User: What chemical problem does this site pose for a small binder? The target is the probable chemoreceptor glutamine deamidase CheD from an unclassified Geomicrobium.
Target sequence: MRVEQPRMLSAGMGEVVMGFNEDVLHVSSLGSCVAVCLYSNKKNIALLGHVVLPEYKSRGQEPSLSKPVKYADIAIPYMVRILTSRYNVPLSDCRAKIVGGAQMFAVLRDVEDRLQIGMRNVAVIKKMLVDLGIELVAEETGGTTGRTVRFHATTKQLTIRTKGDQLTTY
Starting binder, 71 residues: QRYTEEDLEELIARMHEVIDKLFEEGLESAKERLRELHPRFKAVVKELGVPIKVELELTDDRVVVTIFPIR

Co-folded model of the target and the binder:
Amino acid sequence: MRVEQPRMLSAGMGEVVMGFNEDVLHVSSLGSCVAVCLYSNKKNIALLGHVVLPEYKSRGQEPSLSKPVKYADIAIPYMVRILTSRYNVPLSDCRAKIVGGAQMFAVLRDVEDRLQIGMRNVAVIKKMLVDLGIELVAEETGGTTGRTVRFHATTKQLTIRTKGDQLTTY
Amino acid sequence: QRYTEEDLEELIARMHEVIDKLFEEGLESAKERLRELHPRFKAVVKELGVPIKVELELTDDRVVVTIFPIR
């Protein structure tokens, strides 16, 4: 029997990657973007989406399939549909962990809340999870520091690296 | 109108990622790169006609990016 090395699959801005078993899913350099881990609590199947903006504002047009998770309000239903419809994961088995949504800019008075992209991303993602009844198991969001994340499809562990190589596991 | 609200939001998100990636190369390298990028950021904001101003402050231990409305 031959043991294959675990795959590491990276998602760029607006991209989503899917992993199984020993796969490790990865997003680097999260600023205001949010990494959404959506996984089965019973199967070794996970998605990691790199969400960029809170809301899709195009009137009547379908979002681009090349960046299917660019917008938080589109991303969550899209990722759920993959697990539930394509891989037959019951919705009740879906769980989420999220990371990111930093505000790395100093904001002086009179800047409107709409420029707080990080916290807006987090807010929309959490609303979508609540509306779909998906349990948010762990959250490492906000703050002022960028993050790099790895999600392990079998163990469901989310490892976060921040400035100074600090590691936290959720 | 030369920009949409989405164009502004995406610019902000990309600035966060660019700045964070530059610091992966080390603070002094990031400072040098940002000194070159600063006028380009300001030029893009002006060209798009966005009603904000973007300033970069480089200190010994950090980079501060400040965004304010032009009003």

Reply: The site asks for three chemistries at once. Target K57, K70 and R120 form a basic patch that wants acidic partners. Target F105, L115 and I117 offer a greasy surface that wants well-fitted hydrophobic side chains. Between them, the loops around target S29–S32 and Q103–M104 expose polar groups and backbone that want hydrogen bonds. The starting binder lays helix 1 across all three, while strand 2 pairs with the target backbone at A106.

User: How should the comparisons be read?

Reply: Structures and binding effects here are all computed, and none is an experimental finding. Each step is compared with the best design so far, the reference, which changes only when a variant is predicted to bind better.

User: Start with E9→A. E9, on helix 1, forms salt bridges with target K57 and R120 and packs against target I117. Is binding preserved, improved or reduced?

Reply: Reduced, by prediction. The model offers no pose for A9 reliable enough to read contacts from. The likely reason is charge: alanine cannot pair with the two basic residues that E9 engages. The reference stays as it was.

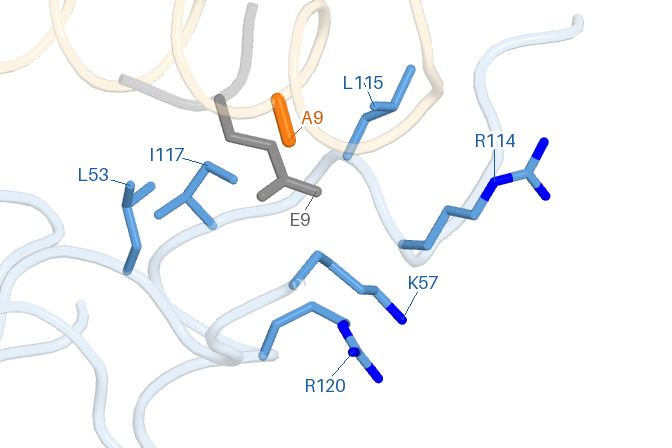
Close-up of E9→A, old side chain gray and new one orange, with target residues including K57, I117 and R120 in blue. Each close-up shows one of several predicted models, with close polar atoms joined by dashes; only those that persist from model to model count as bonds in the text.

User: Next, H16→Y, in the middle of helix 1. H16 packs against target G31, S32, M104 and F105, and hydrogen-bonds to Q103 and the backbone of M104. True or false: this mutation changes binding very little?

Reply: False; binding is predicted to deteriorate. Again no trustworthy pose emerges, so the new contacts are unknown. Tyrosine is bulkier than histidine and may not fit among so many close neighbors. H16 stays.

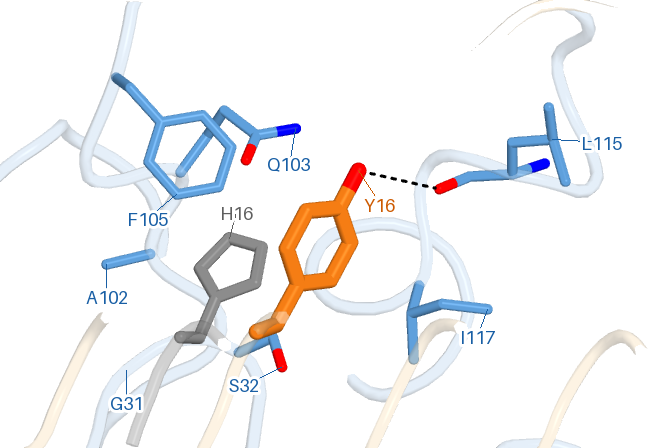
Close-up of H16→Y, with target G31, S32, Q103 and F105 among the residues drawn.

User: H38→Y is on helix 2, where H38 has no steady contact with the target. Does it reduce binding?

Reply: No, it is predicted to increase it, by a large margin, so Y38 joins the reference. Y38 does not touch the target steadily either. Elsewhere, I12 gains target L115, H16 gains Q103 packing but loses G31, and I19 gains M104. Direct contact cannot explain the gain; an effect through the binder's own fold is possible, but unproven.

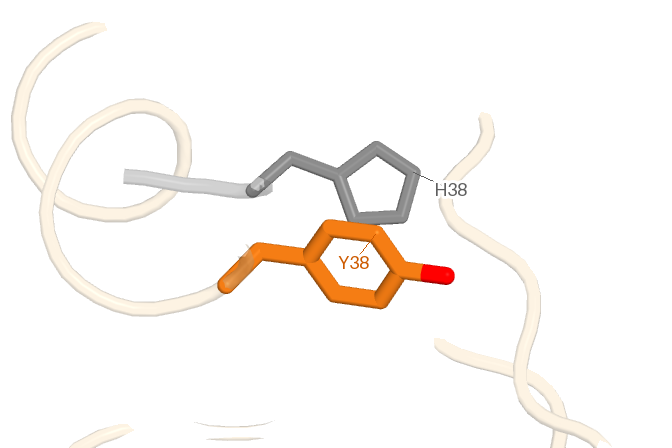
Close-up of H38→Y, the old binder laid onto the new pose, with no target residue near enough to draw.

User: Now E6→I with F68→I. On helix 1, E6 packs against and hydrogen-bonds to target Y71; on strand 2, F68 packs against target L108. What is the effect on affinity?

Reply: Affinity is predicted to fall sharply. Neither isoleucine keeps a steady target contact, and D20 loses its contacts with target L30 and G31. Isoleucine has neither glutamate's polar, charged group nor phenylalanine's ring, which may matter here. The two mutations were made together, so the loss cannot be divided between them. Neither is kept.

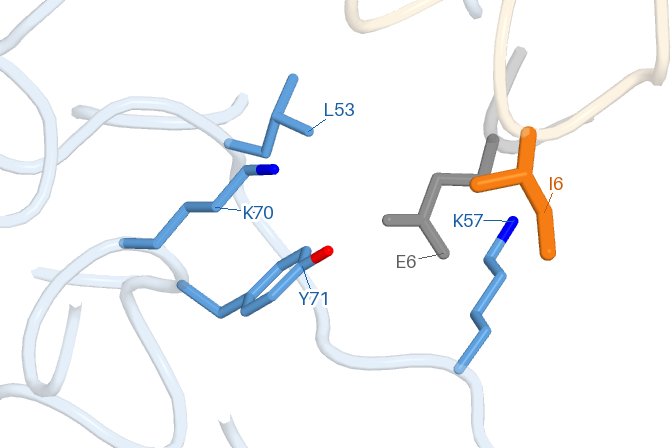
Close-up of E6→I, with target L53, K57, K70 and Y71 drawn.

User: Take I12→F with F23→R, both on helix 1. I12 packs against target F105, L115 and I117, and F23 against target K163. Does this variant bind more tightly than the reference?

Reply: No, far less tightly, according to the model. F12 still meets the same three residues, while R23 has no steady contact. E6 gains a salt bridge with target K70, but D20 loses L30 and G31, and V50 loses L115. The larger ring at position 12 may fit poorly, though this pair alone cannot show which mutation hurts. The reference is unchanged.

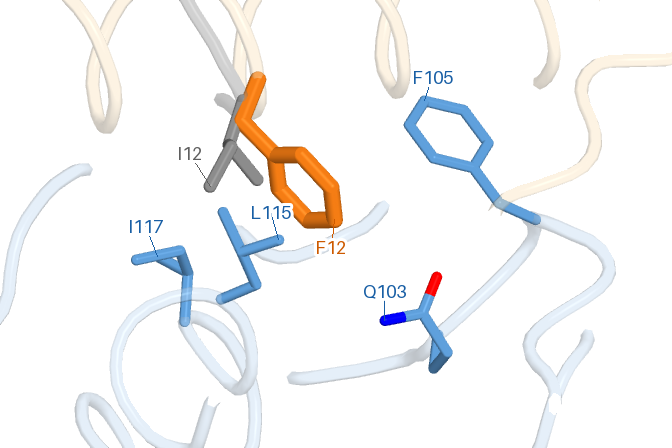
Close-up of I12→F from the double mutant, with target Q103, F105, L115 and I117 drawn.

User: Then try I12→F alone, with the same three hydrophobic contacts at stake. Is binding preserved, improved or reduced?

Reply: Reduced, again by a large predicted margin, so this mutation is harmful by itself. F12 keeps all three contacts, yet D20 again loses L30 and G31, and V50 loses L115. The contact list does not settle the cause, but phenylalanine's extra size is a reasonable suspect. I12 stays.

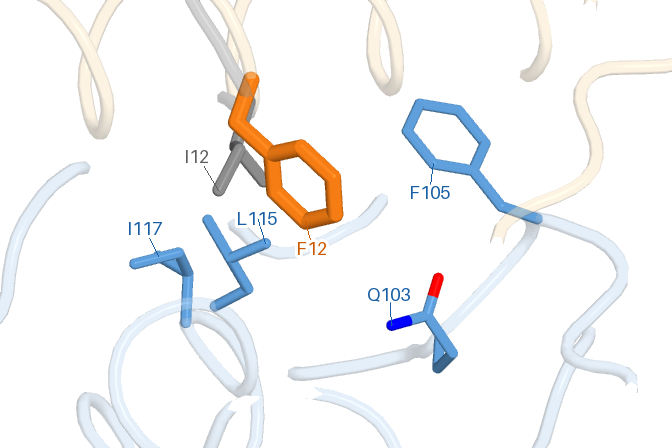
Close-up of I12→F as a single mutation, with target Q103, F105, L115 and I117 drawn.

User: E17→R reverses a charge on helix 1. In the reference, E17 packs against target M13. True or false: binding changes very little?

Reply: False; the prediction is weaker binding. R17 still packs against M13 and even gains a hydrogen bond to the backbone of target S29, while D20 loses L30 and G31. The local contacts do not explain the drop. One possibility is that a positive charge suits this surface, rich in basic residues, less well than a negative one. E17 stays.

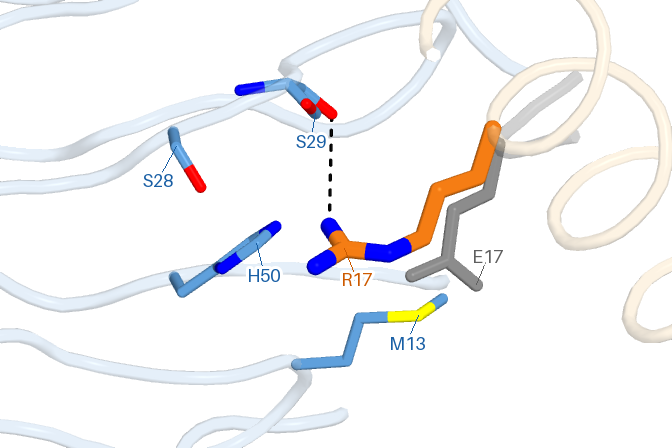
Close-up of E17→R, with target M13, S28, S29 and H50 drawn.

User: Three mutations come together: H16→Q, I19→M and L27→D. H16 packs against target S32, Q103, M104 and F105, with hydrogen bonds to Q103 and the M104 backbone. I19, also on helix 1, packs against M104 and F105. L27, in a loop, has no steady contact. Does the set reduce binding?

Reply: No, it is predicted to increase it, and all three enter the reference. Q16 hydrogen-bonds to target Q103 and to the backbone of S32 and M104. M19 keeps both of its contacts, and D27 makes none. E6 regains its salt bridge with K70, though D20 loses L30 and G31. Glutamine's uncharged polar group seems well suited to this loop, but the gain belongs to the set.

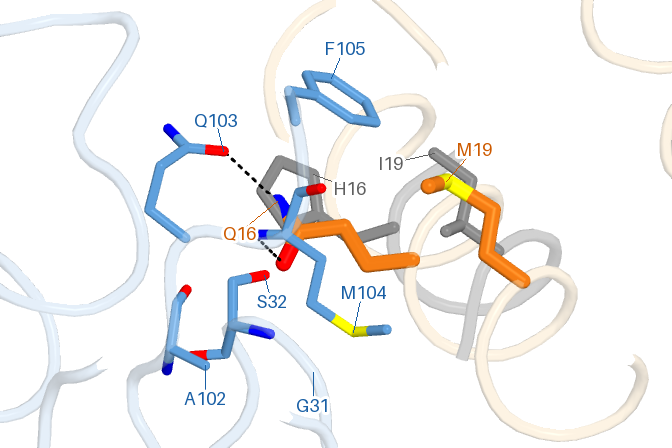
Close-up of H16→Q and I19→M, with target S32, Q103, M104 and F105 among the residues drawn.

User: With Q16 now in place, hydrogen-bonding to Q103 and the S32 and M104 backbone and packing on M104 and F105, what does Q16→R do to affinity?

Reply: Affinity is predicted to drop steeply, and no dependable pose is found. Arginine is longer and positively charged, so it probably cannot replace glutamine's compact polar contacts. Q16 stays.

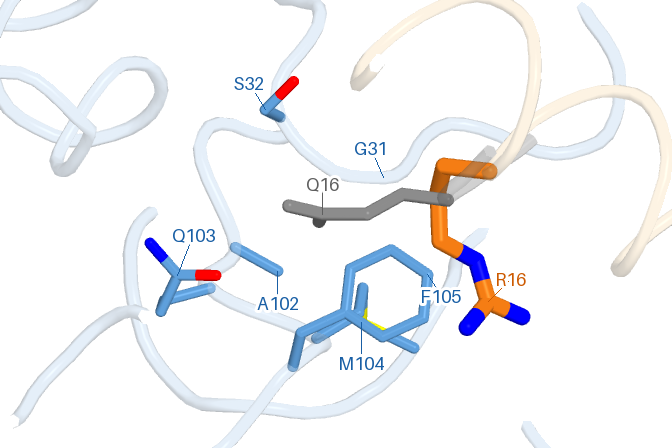
Close-up of Q16→R, with target G31, S32, Q103, M104 and F105 among the residues drawn.

User: T66→K is on strand 2, where T66 packs against target A106 and L108. Does the variant bind more tightly than the reference?

Reply: No, about as tightly, by prediction. K66 only grazes A106 and loses L108, while E17 gains a hydrogen bond to target H50. Little seems to depend on the threonine side chain. With no gain, T66 is retained.

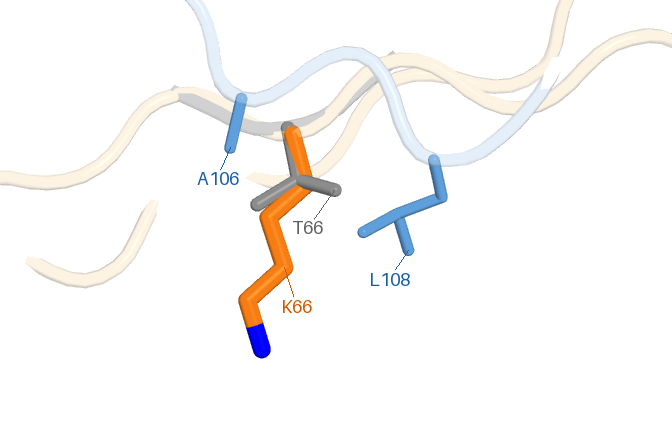
Close-up of T66→K, with target A106 and L108 drawn.

User: A13→K, on helix 1, replaces a small residue that makes only light contact with target M13, S32, C33 and V52. Is binding preserved, improved or reduced?

Reply: Reduced, with a large predicted loss and no reliable pose. A long, charged side chain probably has little room where alanine sits so close to the target. A13 stays.

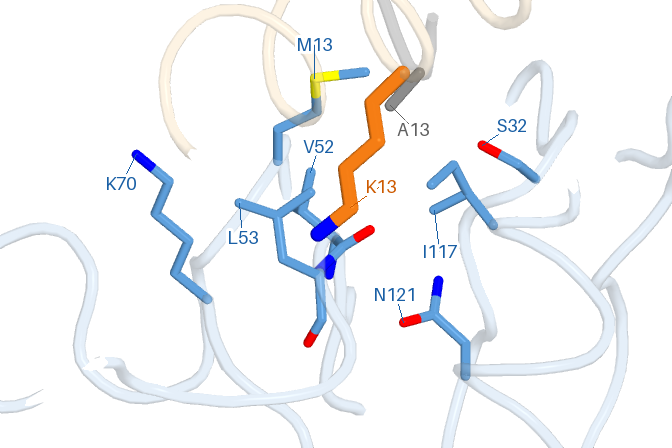
Close-up of A13→K, the variant laid onto the earlier design's pose, with target M13, S32 and V52 among the residues drawn.

User: Back to position 16, with Q16→D. Q16 still has its hydrogen bonds to Q103 and the S32 and M104 backbone, plus packing on M104 and F105. True or false: binding changes very little?

Reply: False; binding is expected to worsen. D16 hydrogen-bonds to S32, side chain and backbone, and packs against G31 and M104, but loses Q103 and F105. I12 and F41 lose F105 too. Aspartate is shorter and charged, so it may not span the same neighbors. Q16 stays.

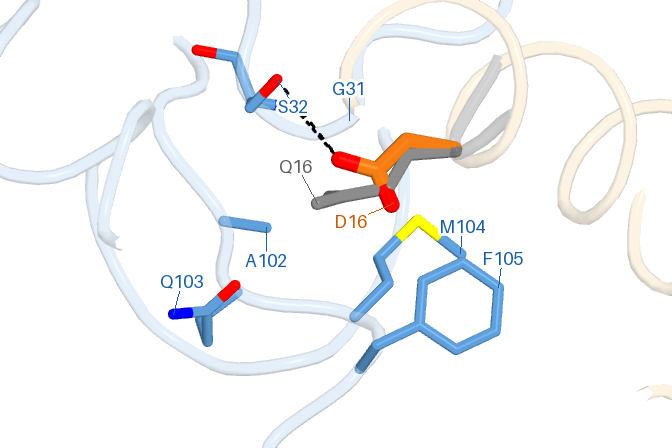
Close-up of Q16→D, with target G31, S32, Q103, M104 and F105 among the residues drawn.

User: Consider V50→T, T66→L and I67→F together. V50, in a loop, packs against target L115. On strand 2, T66 packs against A106 and L108, while I67 packs against F105 and V111 and pairs backbone to backbone with A106 and L108. Does the set reduce binding?

Reply: Yes, the model predicts a reduction. T50 makes only slight contact with L115, and L66 makes none that lasts. F67 packs against F105 and V107 but loses the backbone pairing. E6 and E9 also lose their salt bridges with K70 and K57. The bulkier ring at 67 may disturb the strand, but nothing here isolates it. None is adopted.

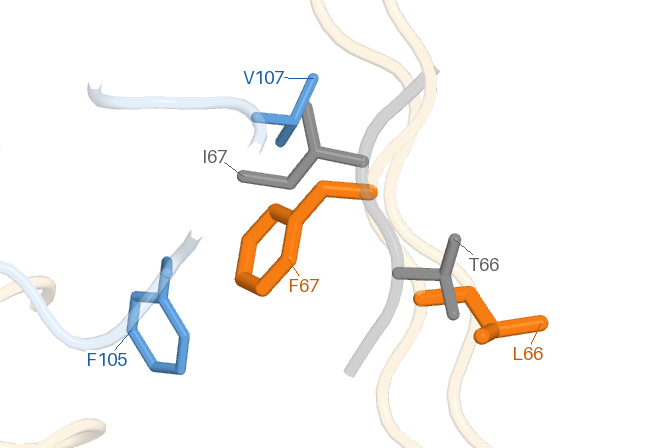
Close-up of I67→F and T66→L, the old binder laid onto the new pose, with target F105 and V107 drawn.

User: Another helix 1 set is I12→F, Q16→E and K21→R. I12 packs against target F105, L115 and I117; Q16 has its hydrogen bonds to Q103 and the S32 and M104 backbone; K21 packs against S29. What is the effect on affinity?

Reply: Affinity is predicted to decrease. F12 trades L115 for Q103. E16 hydrogen-bonds to S32 and to the S32 and M104 backbone, but loses that bond to Q103. R21 touches S29 only lightly, and E9 loses K57. The earlier harm from I12→F alone makes it a likely contributor; the other two cannot be judged separately. The reference holds.

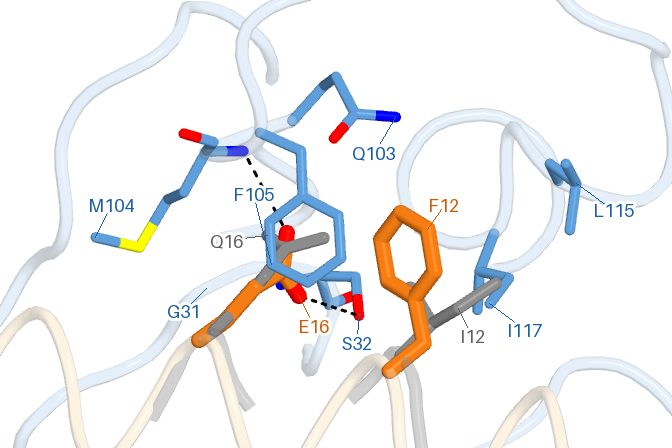
Close-up of Q16→E and I12→F, with target S32, Q103, M104, F105 and L115 among the residues drawn.

User: D20→S and F23→R are also on helix 1. D20 hydrogen-bonds to target S29 and packs against S29, M104 and G146; F23 packs against K163. Does this pair bind more tightly than the reference?

Reply: Yes, more tightly, by prediction, and both mutations are carried forward. S20 hydrogen-bonds to the backbone of S29 and L30, and R23 packs against M104. Nearby, E24 gains contacts with G146 and K163, although Q16 loses its hydrogen bonds to Q103 and the S32 backbone. Small, polar serine may suit the exposed loop backbone, but credit is shared by the pair.

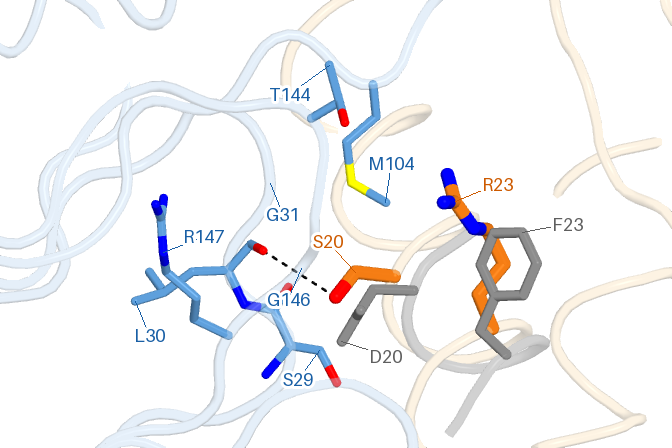
Close-up of D20→S and F23→R, with target S29, L30, M104 and G146 among the residues drawn.

User: Now Q16→H, E25→S and T66→F. Q16 hydrogen-bonds to the M104 backbone and packs against M104 and F105; E25, on helix 1, hydrogen-bonds to S29; T66 packs against A106 and L108. Is binding preserved, improved or reduced?

Reply: Preserved, as far as the model can tell. H16 regains Q103 and packs against G31 and S32 as well. S25 has no steady contact, and F66 keeps only A106. E24 swaps its bonds to the G146 and K163 backbone for S29 and T148. Gains and losses may offset one another. The reference keeps its original three residues.

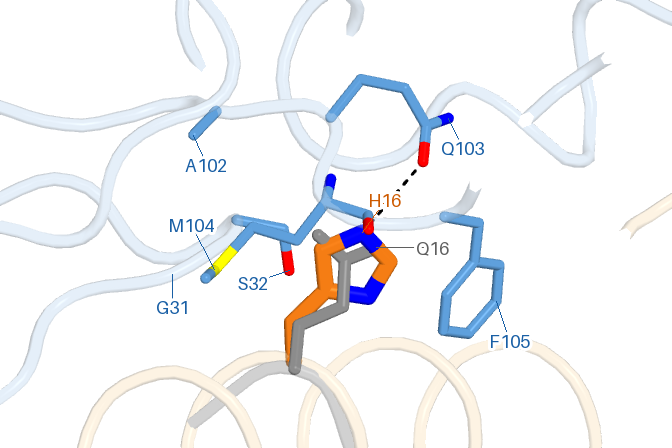
Close-up of Q16→H from the triple mutant, with target G31, S32, Q103, M104 and F105 among the residues drawn.

User: A13→S is a gentler change at the position that lightly touches target M13, S32, C33, V52 and L53. True or false: it changes binding very little?

Reply: True, by prediction. S13 gains hydrogen bonds to S32 and the V52 backbone, while E24 loses its packing on K163. Serine is nearly as small as alanine, which probably explains why it is tolerated; the added bonds bring no visible benefit. A13 remains.

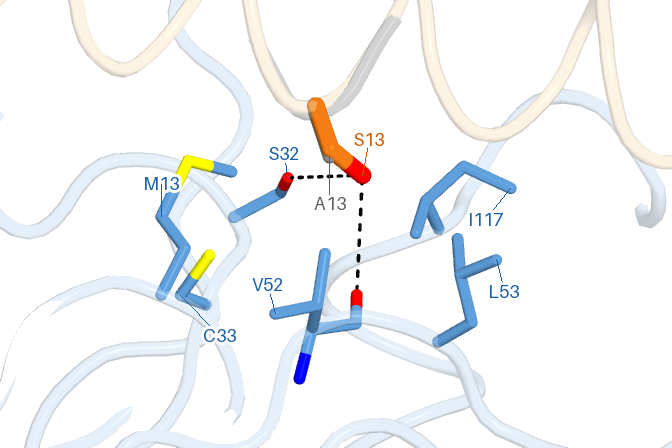
Close-up of A13→S, with target M13, S32, C33, V52 and L53 among the residues drawn.

User: E10→D comes with Q16→H. E10, on helix 1, forms a salt bridge with target K70, and Q16 touches M104 and F105, with a hydrogen bond to the M104 backbone. Does the pair reduce binding?

Reply: No, binding is predicted to hold. D10 keeps the salt bridge with K70, as its matching charge would suggest. H16 again gains Q103, G31 and S32 without a net advantage. Neither mutation is adopted.

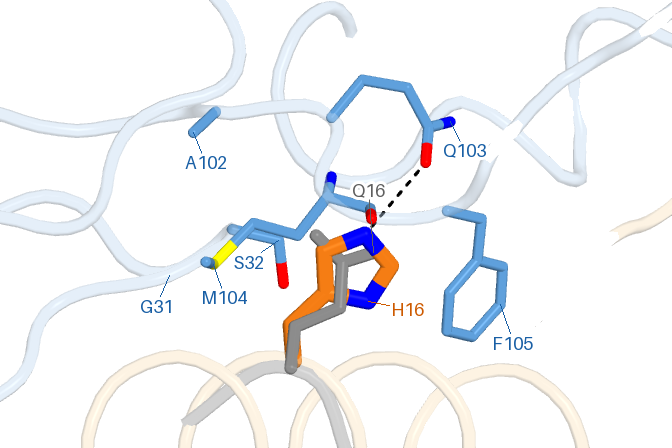
Close-up of Q16→H from the double mutant, with target G31, S32, Q103, M104 and F105 among the residues drawn.

User: Which design stands as the overall best?

Reply: It is the reference from the D20→S and F23→R step, which combines H38→Y, H16→Q, I19→M, L27→D, D20→S and F23→R. It is predicted to bind far better than the starting design.
Best design: QRYTEEDLEELIARMQEVMSKLREEGDESAKERLRELYPRFKAVVKELGVPIKVELELTDDRVVVTIFPIR

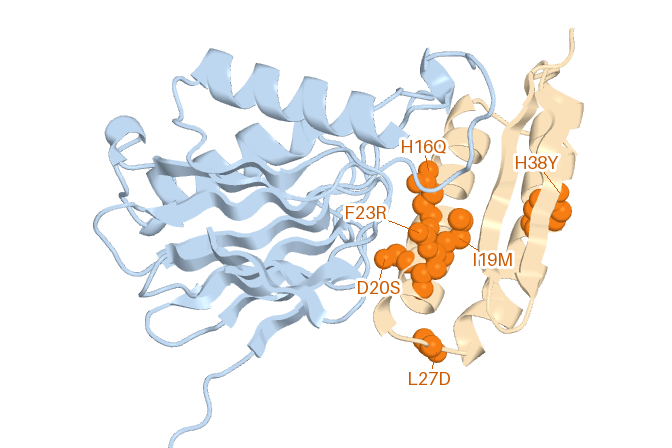
The whole complex, target pale blue and binder pale orange, with the side chains that differ from the start shown as orange spheres.

User: So what does this target want from a binder?

Reply: The predictions favor acidic side chains along the start of helix 1, facing target K57, K70 and R120. E9 has the clearest support; aspartate appears acceptable at 10, and E6 was tested only alongside another mutation. Position 12 wants isoleucine against F105, L115 and I117, since every variant with phenylalanine there scores worse in prediction. Position 13 should stay small: alanine or serine, not lysine.

Position 16 favors a neutral polar residue, glutamine or histidine, beside Q103 and M104. Tyrosine, arginine and aspartate are predicted to hurt, and glutamate appears only in a weaker combination. Keep glutamate rather than arginine at 17. Serine at 20 and arginine at 23 are favored as a pair, with their separate shares unknown.

On strand 2, position 66 looks forgiving, while I67 is worth keeping for its packing and backbone pairing, though its replacement was never tested alone. Finally, Y38 is a reminder to look beyond the interface: a residue with no steady target contact accompanies a large predicted gain.